Biochemist: The target is a bacterial HTH arsR-type domain-containing protein.

Target sequence: MRPLIHPAIDDVRPEAILHALSDPARAAIFARIMRAGCVEACSALAAVGDRVIPKSSLSNHFKILREAGLIRSERAGVEVRNHSRWDEIEARFPGLLPGIINAYAATPAGNADGIAALDDD

Starting nanobody: QVQLQESGGGLVQPGGSLRLSCAASGDVDSLFVEGWYRQSPGKQRELVATIFGGYSLNHVYSVKGRFTISRENAKNAWYLQMNSLKPEDTGVYYCHAKDISFEESWGQGTQVTVSS

Computed backbone of the complex, before any changes:
Amino acid sequence: MRPLIHPAIDDVRPEAILHALSDPARAAIFARIMRAGCVEACSALAAVGDRVIPKSSLSNHFKILREAGLIRSERAGVEVRNHSRWDEIEARFPGLLPGIINAYAATPAGNADGIAALDDD
Amino acid sequence: QVQLQESGGGLVQPGGSLRLSCAASGDVDSLFVEGWYRQSPGKQRELVATIFGGYSLNHVYSVKGRFTISRENAKNAWYLQMNSLKPEDTGVYYCHAKDISFEESWGQGTQVTVSS
């Protein structure tokens, strides 16, 4: 049984948060956890992305979110339950998470791919 | 795919209030960010407010304290309560959602006109 490693809030680093949220699939997983929570064993594969995040990649996404300090994972029997640490991060880095999410909300889908700059090619 | 339908726009005097509603249908469980944009004539469309994972995020400073975004999860609907309206708030208001693949859905827009 692997230990679930979480940084203390004072050890959370902004570059780790930026890295964790730089992947759109990980940002979407984080949004789902914020809304309703999600166990690693749940059917998130069927519900995320074009409904395809490989199960082998999902565990790594949770690990990155957990080790960045964005979520707290707790074992509950055979399942792992994930909860958001948004309020802790907001207290430590006011405006950081809202800034990232607002940028995602404001960015057209074409810019998310960088394709708007490349379509001229 | 998600379809969005706005309602609640209209003509109102300065200082008045309106409540815009957005009803979402289709694959609503895939939504990542939900919110409202507005566009005045001759200006770029601007993000007014969003909800992410149940947190309300305001984008336009001039509406802070006057506009409140909220979500009714059971109805897959979100709302923009607009109080103390000013002529500068005049424009077309669009509900907007982005799914977990970052594909966008837009409503058709509802006109809000604030004039004395």

Structural biologist: Every structure and binding effect here is computed rather than measured.

Biochemist: What does the nanobody substitution phenylalanine 32 to leucine, in CDR1, do?

Structural biologist: It is predicted to stabilize the complex and becomes the baseline for further substitutions. Leucine gives up target Ala31 but keeps Ala27, Ala28 and Tyr104, so a smaller hydrophobic side chain may fit these helices better.

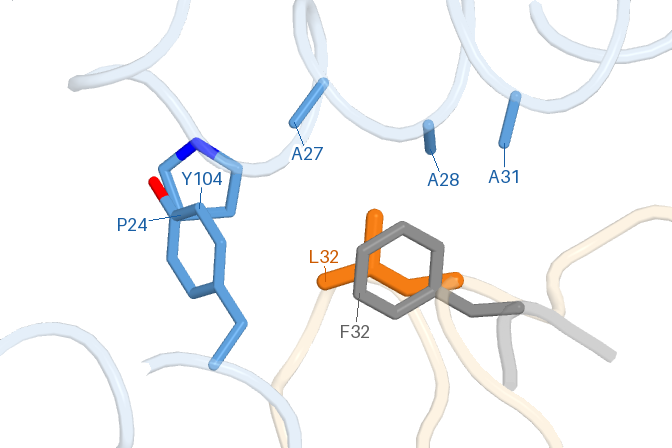
Phenylalanine 32 (gray) to leucine (orange), with target residues including Ala27, Ala28 and Tyr104 in blue. These views use one predicted model apiece and draw its polar contacts as dashes; the text follows the consensus of the predictions, so the two can differ.

Biochemist: And tyrosine 55 to lysine, in CDR2?

Structural biologist: The modelled interaction gets stronger, so lysine stays. It still lies against target Met34 and Trp86, while a hydrogen bond to Asp87 becomes a salt bridge, probably the source of the gain.

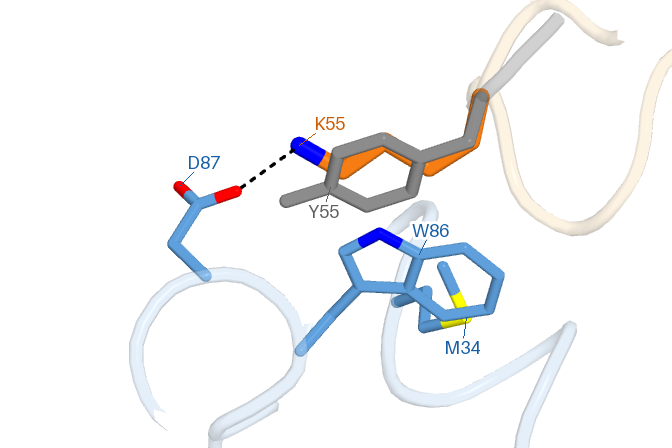
Tyrosine 55 to lysine, beside target Met34, Trp86 and Asp87.

Biochemist: This step combines glycine 54 to aspartate and leucine 57 to phenylalanine in CDR2 with glutamate 104 to histidine in CDR3.

Structural biologist: Together they are predicted to stabilize the complex, and all join the baseline. Asp54 meets target Met34, Phe57 adds target Trp86 to Pro98 and Ile101, and His104 reaches target Thr107. Extra packing may outweigh hydrogen bonds lost by nanobody Lys98, but no single substitution can be credited.

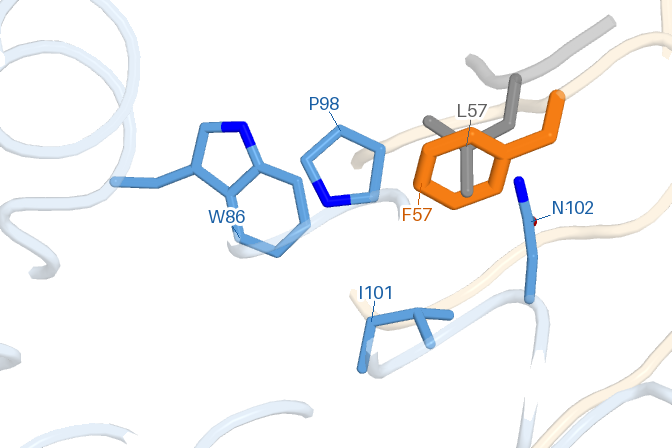
Leucine 57 to phenylalanine, near target Trp86, Pro98 and Ile101.

Biochemist: What about lysine 98 to leucine, in CDR3?

Structural biologist: Predicted stability is about the same, so lysine remains. Leucine trades a hydrogen bond to the backbone of target Tyr104 for packing against that residue, apparently an even exchange.

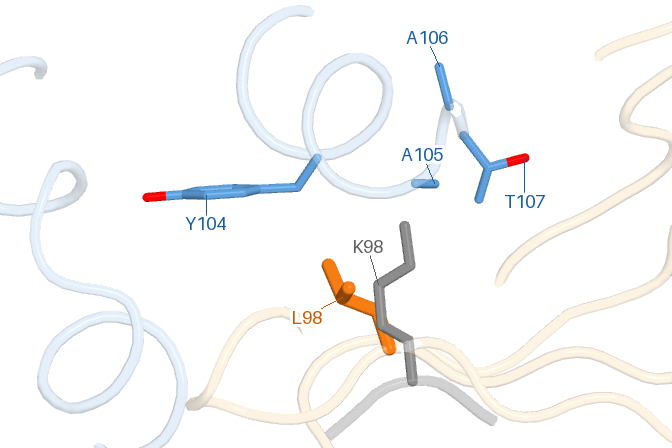
Lysine 98 to leucine, beside target Tyr104 through Thr107.

Biochemist: Glycine 53 to tyrosine, in CDR2?

Structural biologist: The modelled interaction gets much weaker, with no reliable binding arrangement. Glycine grazes target Ala31, Met34 and Arg35, which probably leaves no room for a ring.

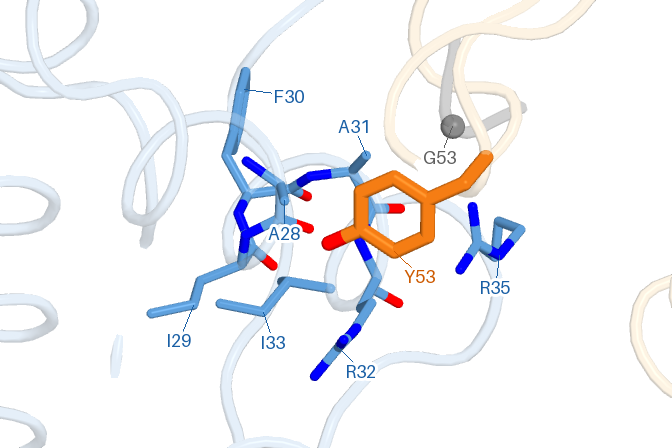
Glycine 53 to tyrosine, overlaid on the baseline pose near target Ala31 and Arg35.

Biochemist: How about glycine 53 to isoleucine, aspartate 54 to glycine and, in CDR3, phenylalanine 102 to glutamine?

Structural biologist: This step is predicted to destabilize the complex greatly, and the nanobody's placement becomes uncertain. Crowding at 53 is again plausible, though the side chains touching target Met34, Pro24 and Tyr104 also change.

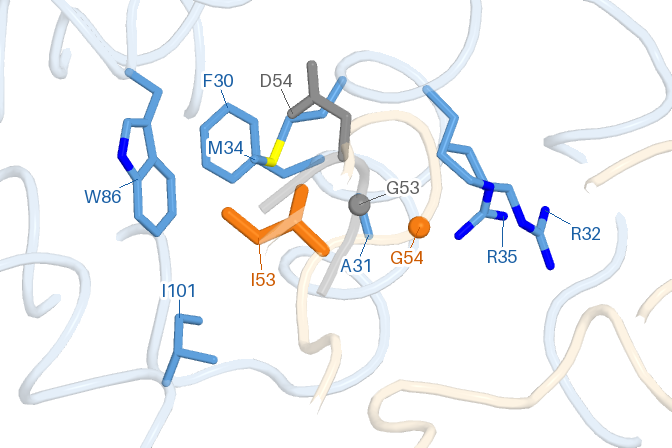
Glycine 53 to isoleucine and aspartate 54 to glycine, overlaid on the baseline pose near target Ala31 and Met34.

Biochemist: Next come aspartate 29 to leucine in CDR1, with serine 101 to aspartate and phenylalanine 102 to glycine in CDR3.

Structural biologist: The modelled interaction holds roughly steady, and the baseline stands. Leu29 keeps target Arg32 and adds Ala47, Asp101 finds no lasting partner, and Gly102 loses target Pro24 and Tyr104. Gain and loss may cancel.

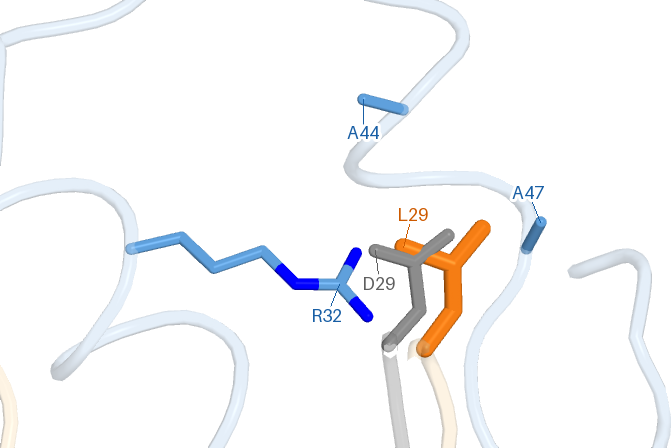
Aspartate 29 to leucine, near target Arg32 and Ala47.

Biochemist: What does leucine 32 to valine do?

Structural biologist: It is predicted to destabilize the complex. Valine touches target Ala28 and Arg32 but seems too short for Ala27 and Tyr104. Nanobody Phe52 also loses target Phe30 and Trp86.

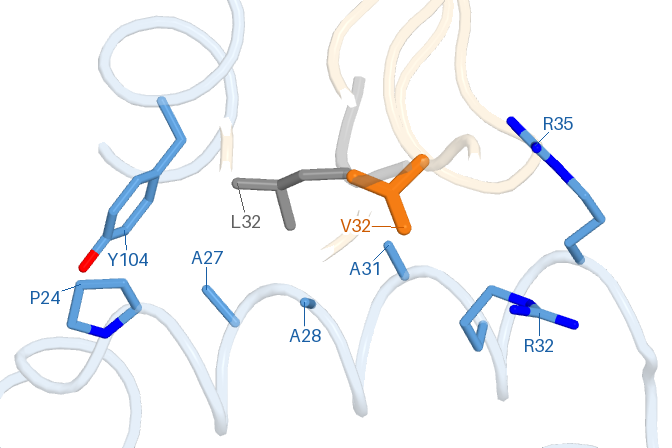
Leucine 32 to valine, near target Ala27, Ala28, Arg32 and Tyr104.

Biochemist: And aspartate 29 to lysine, with phenylalanine 52 to asparagine and phenylalanine 57 to tyrosine in CDR2?

Structural biologist: The modelled interaction gets far weaker, leaving no trustworthy pose. Both phenylalanines cover a hydrophobic patch around target Trp86 and Ile101, which polar replacements probably suit poorly. Lysine might also repel target Arg32.

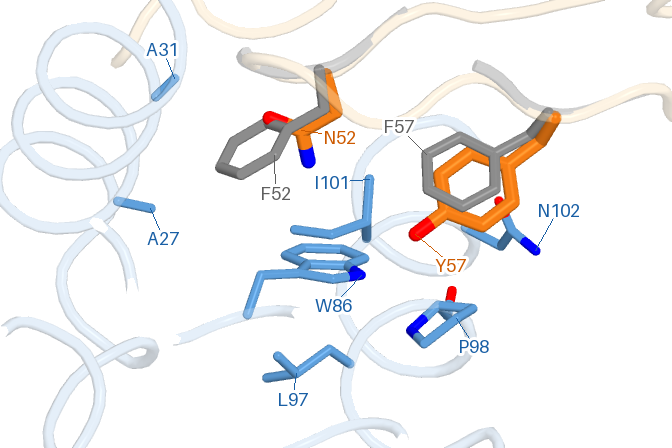
Phenylalanine 52 to asparagine and phenylalanine 57 to tyrosine, overlaid on the baseline pose near target Trp86 and Ile101.

Biochemist: Aspartate 54 to serine?

Structural biologist: Predicted stability hardly moves, and aspartate stays. Either residue rests against target Met34, suggesting the charge is dispensable.

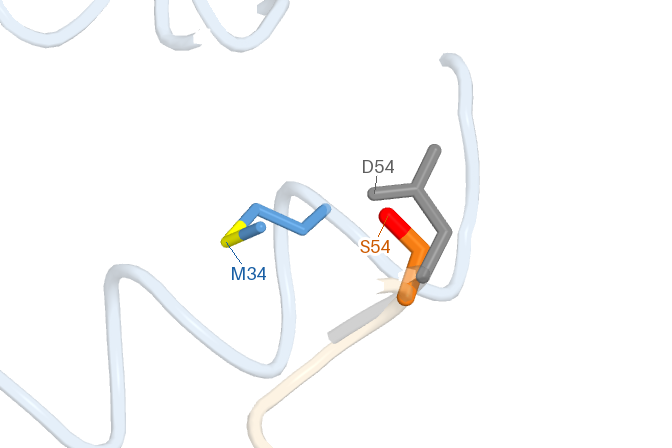
Aspartate 54 to serine, beside target Met34.

Biochemist: What of aspartate 29 to glutamate, leucine 32 to tryptophan and aspartate 54 to phenylalanine?

Structural biologist: They are predicted to destabilize the complex sharply, which the contacts don't explain. Glu29 gains a salt bridge with target Arg32, Trp32 adds target Ala31, and Phe54 keeps target Met34. Excess bulk at 32 is one possibility, consistent with leucine outperforming phenylalanine.

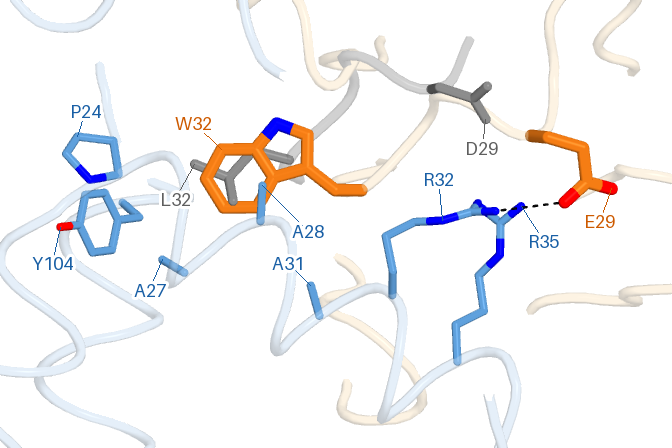
Leucine 32 to tryptophan and aspartate 29 to glutamate, near target Ala31, Arg32 and Tyr104.

Biochemist: How does phenylalanine 52 to arginine fare?

Structural biologist: The modelled interaction gets much weaker, and no convincing pose emerges. The ring sits among target Ala27, Phe30, Ala31, Met34, Trp86 and Ile101, where burying a charge is probably costly.

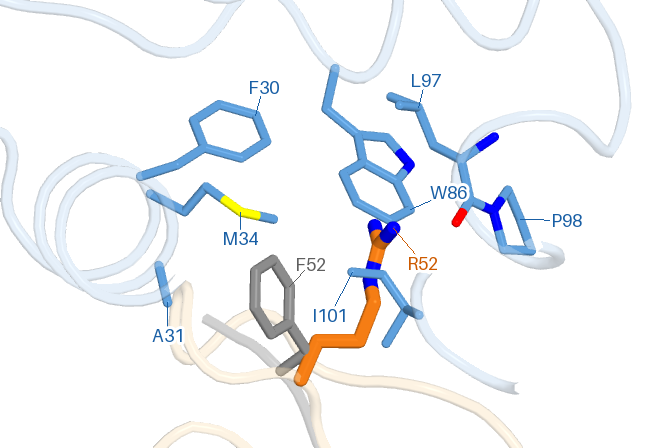
Phenylalanine 52 to arginine, overlaid on the baseline pose near target Phe30, Met34, Trp86 and Ile101.

Biochemist: Valine 33 to proline, in CDR1?

Structural biologist: That is predicted to destabilize the complex greatly. Proline keeps target Ala105 and adds Tyr104, but nanobody Phe52 loses target Ala27. Proline's rigid ring and missing amide hydrogen may distort the local backbone.

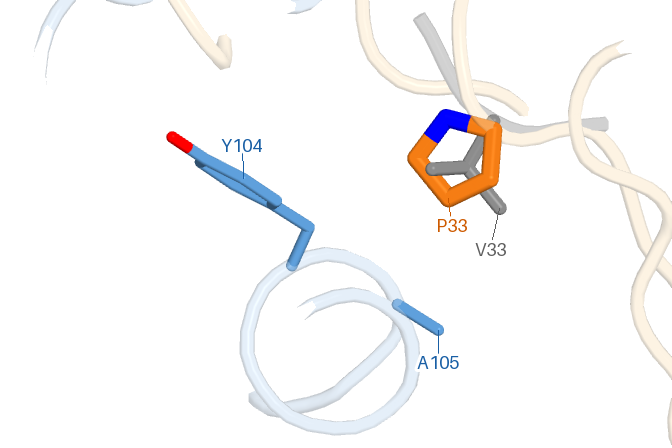
Valine 33 to proline, beside target Tyr104 and Ala105.

Biochemist: This step has leucine 32 to aspartate, histidine 59 to valine in CDR2, and lysine 98 to arginine.

Structural biologist: The modelled interaction gets far weaker, without a dependable structure. Aspartate puts a charge where leucine meets the target's alanines, a likely penalty. His59's contact with target Asn102 and Lys98's hydrogen bond could matter too.

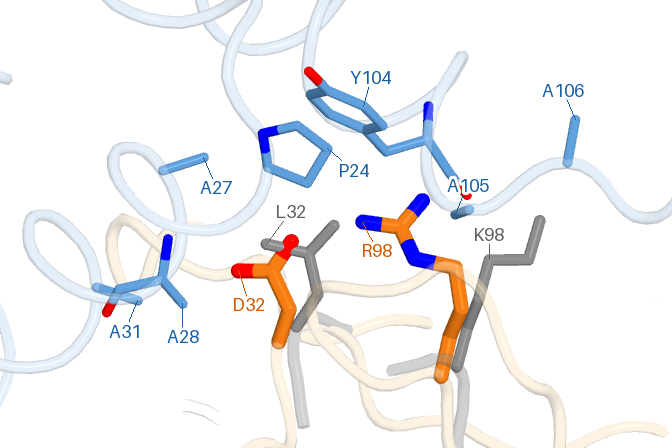
Lysine 98 to arginine and leucine 32 to aspartate, overlaid on the baseline pose near target Ala27, Ala28 and Tyr104.

Biochemist: And aspartate 27 to serine in CDR1, lysine 55 to tyrosine and phenylalanine 102 to tryptophan?

Structural biologist: Predicted stability is essentially unchanged, so none is kept. The pose shifts, and Ser27 removes a negative charge near target Asp50. Trp102 hydrogen-bonds to the backbone of target Pro24 and spreads onto Ala27 and Ala28. Losing the salt bridge to target Asp87 may offset those gains.

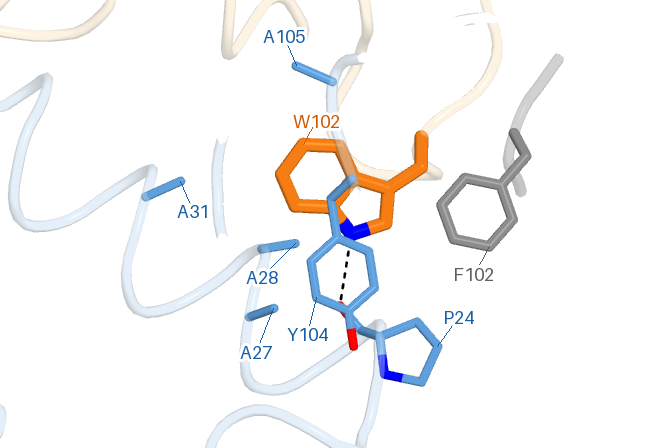
Phenylalanine 102 to tryptophan, near target Pro24, Ala27, Ala28 and Tyr104.

Biochemist: What about leucine 31 to glycine in CDR1, lysine 55 to glycine and phenylalanine 102 to tyrosine?

Structural biologist: These are predicted to destabilize the complex severely, leaving its geometry uncertain. Gly55 cannot supply lysine's packing or salt bridge, and two new glycines may loosen the loops. The effect of tyrosine's hydroxyl can't be separated out.

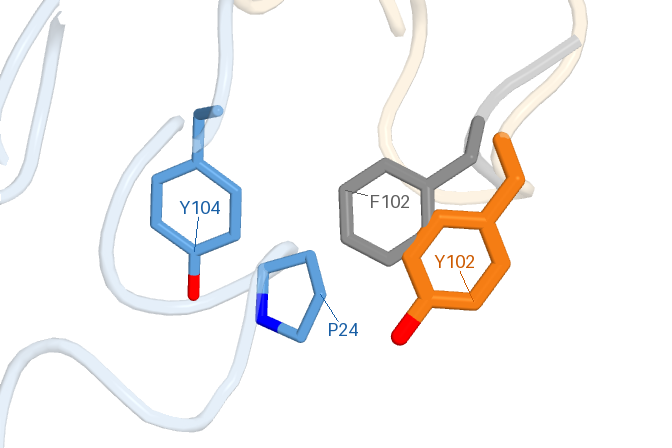
Phenylalanine 102 to tyrosine, overlaid on the baseline pose near target Pro24 and Tyr104.

Biochemist: Aspartate 29 to leucine, asparagine 58 to isoleucine in CDR2, and lysine 98 to leucine?

Structural biologist: The modelled interaction stays about level, and the baseline is retained. Leu29 adds packing and a backbone hydrogen bond with target Gly49, while position 58 still has no lasting contact. Leu98 again swaps a hydrogen bond for packing at target Tyr104.

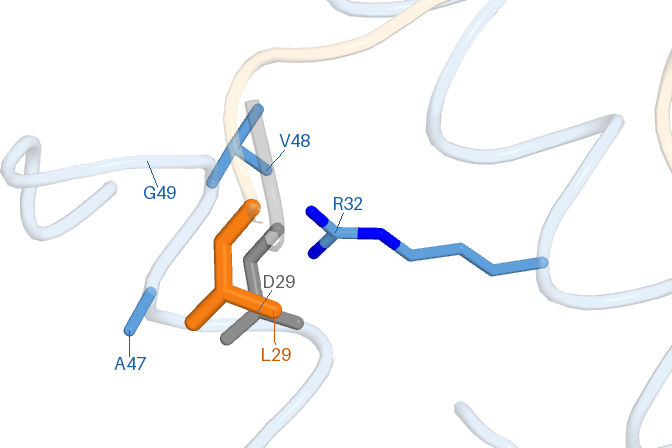
Aspartate 29 to leucine, near target Arg32 and Gly49.

Biochemist: How about valine 33 to isoleucine, serine 101 to aspartate and phenylalanine 102 to glycine?

Structural biologist: The modelled interaction gets stronger, and all three enter the baseline. Ile33 reaches target Tyr104 as well as Ala105, and Asp101 forms a salt bridge with target Arg51, although Gly102 loses the ring's contacts. The same CDR3 pair brings no gain alongside Leu29, so isoleucine may be the difference, but that variant also lacks the salt bridge.

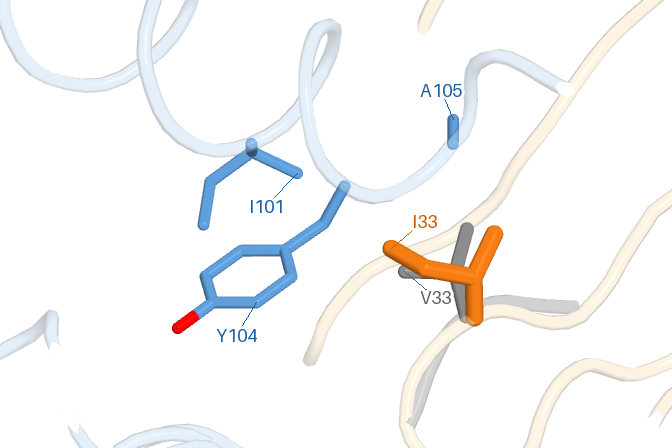
Valine 33 to isoleucine, beside target Tyr104 and Ala105.

Biochemist: And serine 30 to aspartate and isoleucine 33 to phenylalanine in CDR1, with threonine 50 to glutamate in CDR2?

Structural biologist: This step is predicted to destabilize the complex greatly, with no credible placement. Phenylalanine may crowd target Tyr104 and Ala105, and the new acids may lack partners near target Gly49 and Asn102.

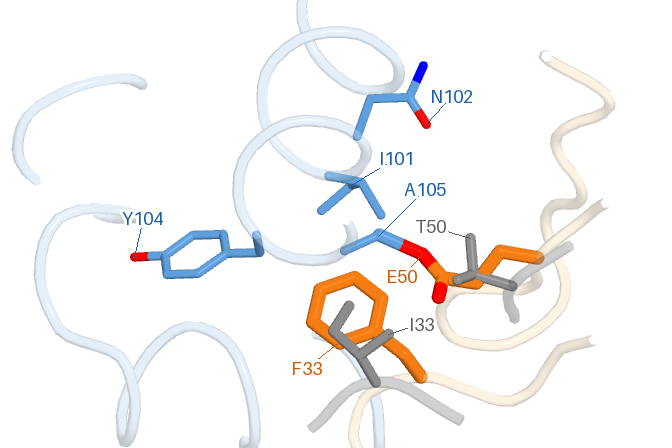
Isoleucine 33 to phenylalanine and threonine 50 to glutamate, overlaid on the baseline pose near target Asn102, Tyr104 and Ala105.

Biochemist: Which design comes out best?

Structural biologist: The one carrying Leu32, Ile33, Asp54, Lys55, Phe57, Asp101, Gly102 and His104. Its modelled interaction is far stronger than the starting nanobody's, and its interface is predicted with confidence.

Final sequence: QVQLQESGGGLVQPGGSLRLSCAASGDVDSLLIEGWYRQSPGKQRELVATIFGDKSFNHVYSVKGRFTISRENAKNAWYLQMNSLKPEDTGVYYCHAKDIDGEHSWGQGTQVTVSS

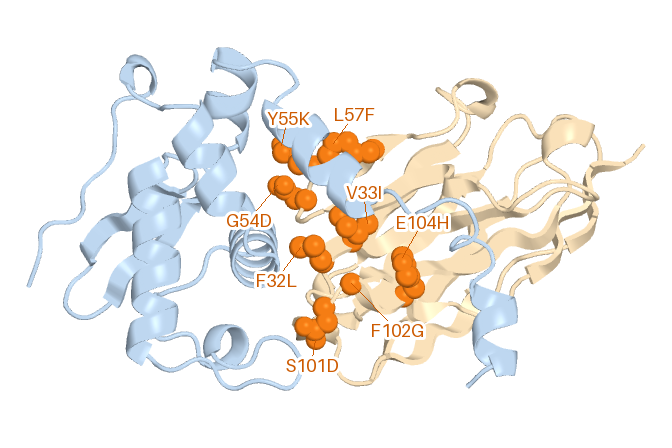
The final complex, with the target pale blue, the nanobody pale orange and the substituted side chains as orange spheres.

Biochemist: So what does this target want from a binder?

Structural biologist: The predictions favor a hydrophobic core, with nanobody Phe52 and Phe57 over the patch around target Trp86 and Ile101. Beside it, they prefer medium aliphatic side chains at 32 and 33, against the target's helical alanines and Tyr104. Complementary charges flank this core: Lys55 for target Asp87, and Asp101 for target Arg51. Nanobody position 54 tolerates serine, 98 tolerates leucine, and 102 can do without a ring in some combinations.

They argue against bulk in place of Gly53, a charge at 52, proline at 33, and either valine or an aromatic ring at 32. Fit seems to matter more than simply adding contacts.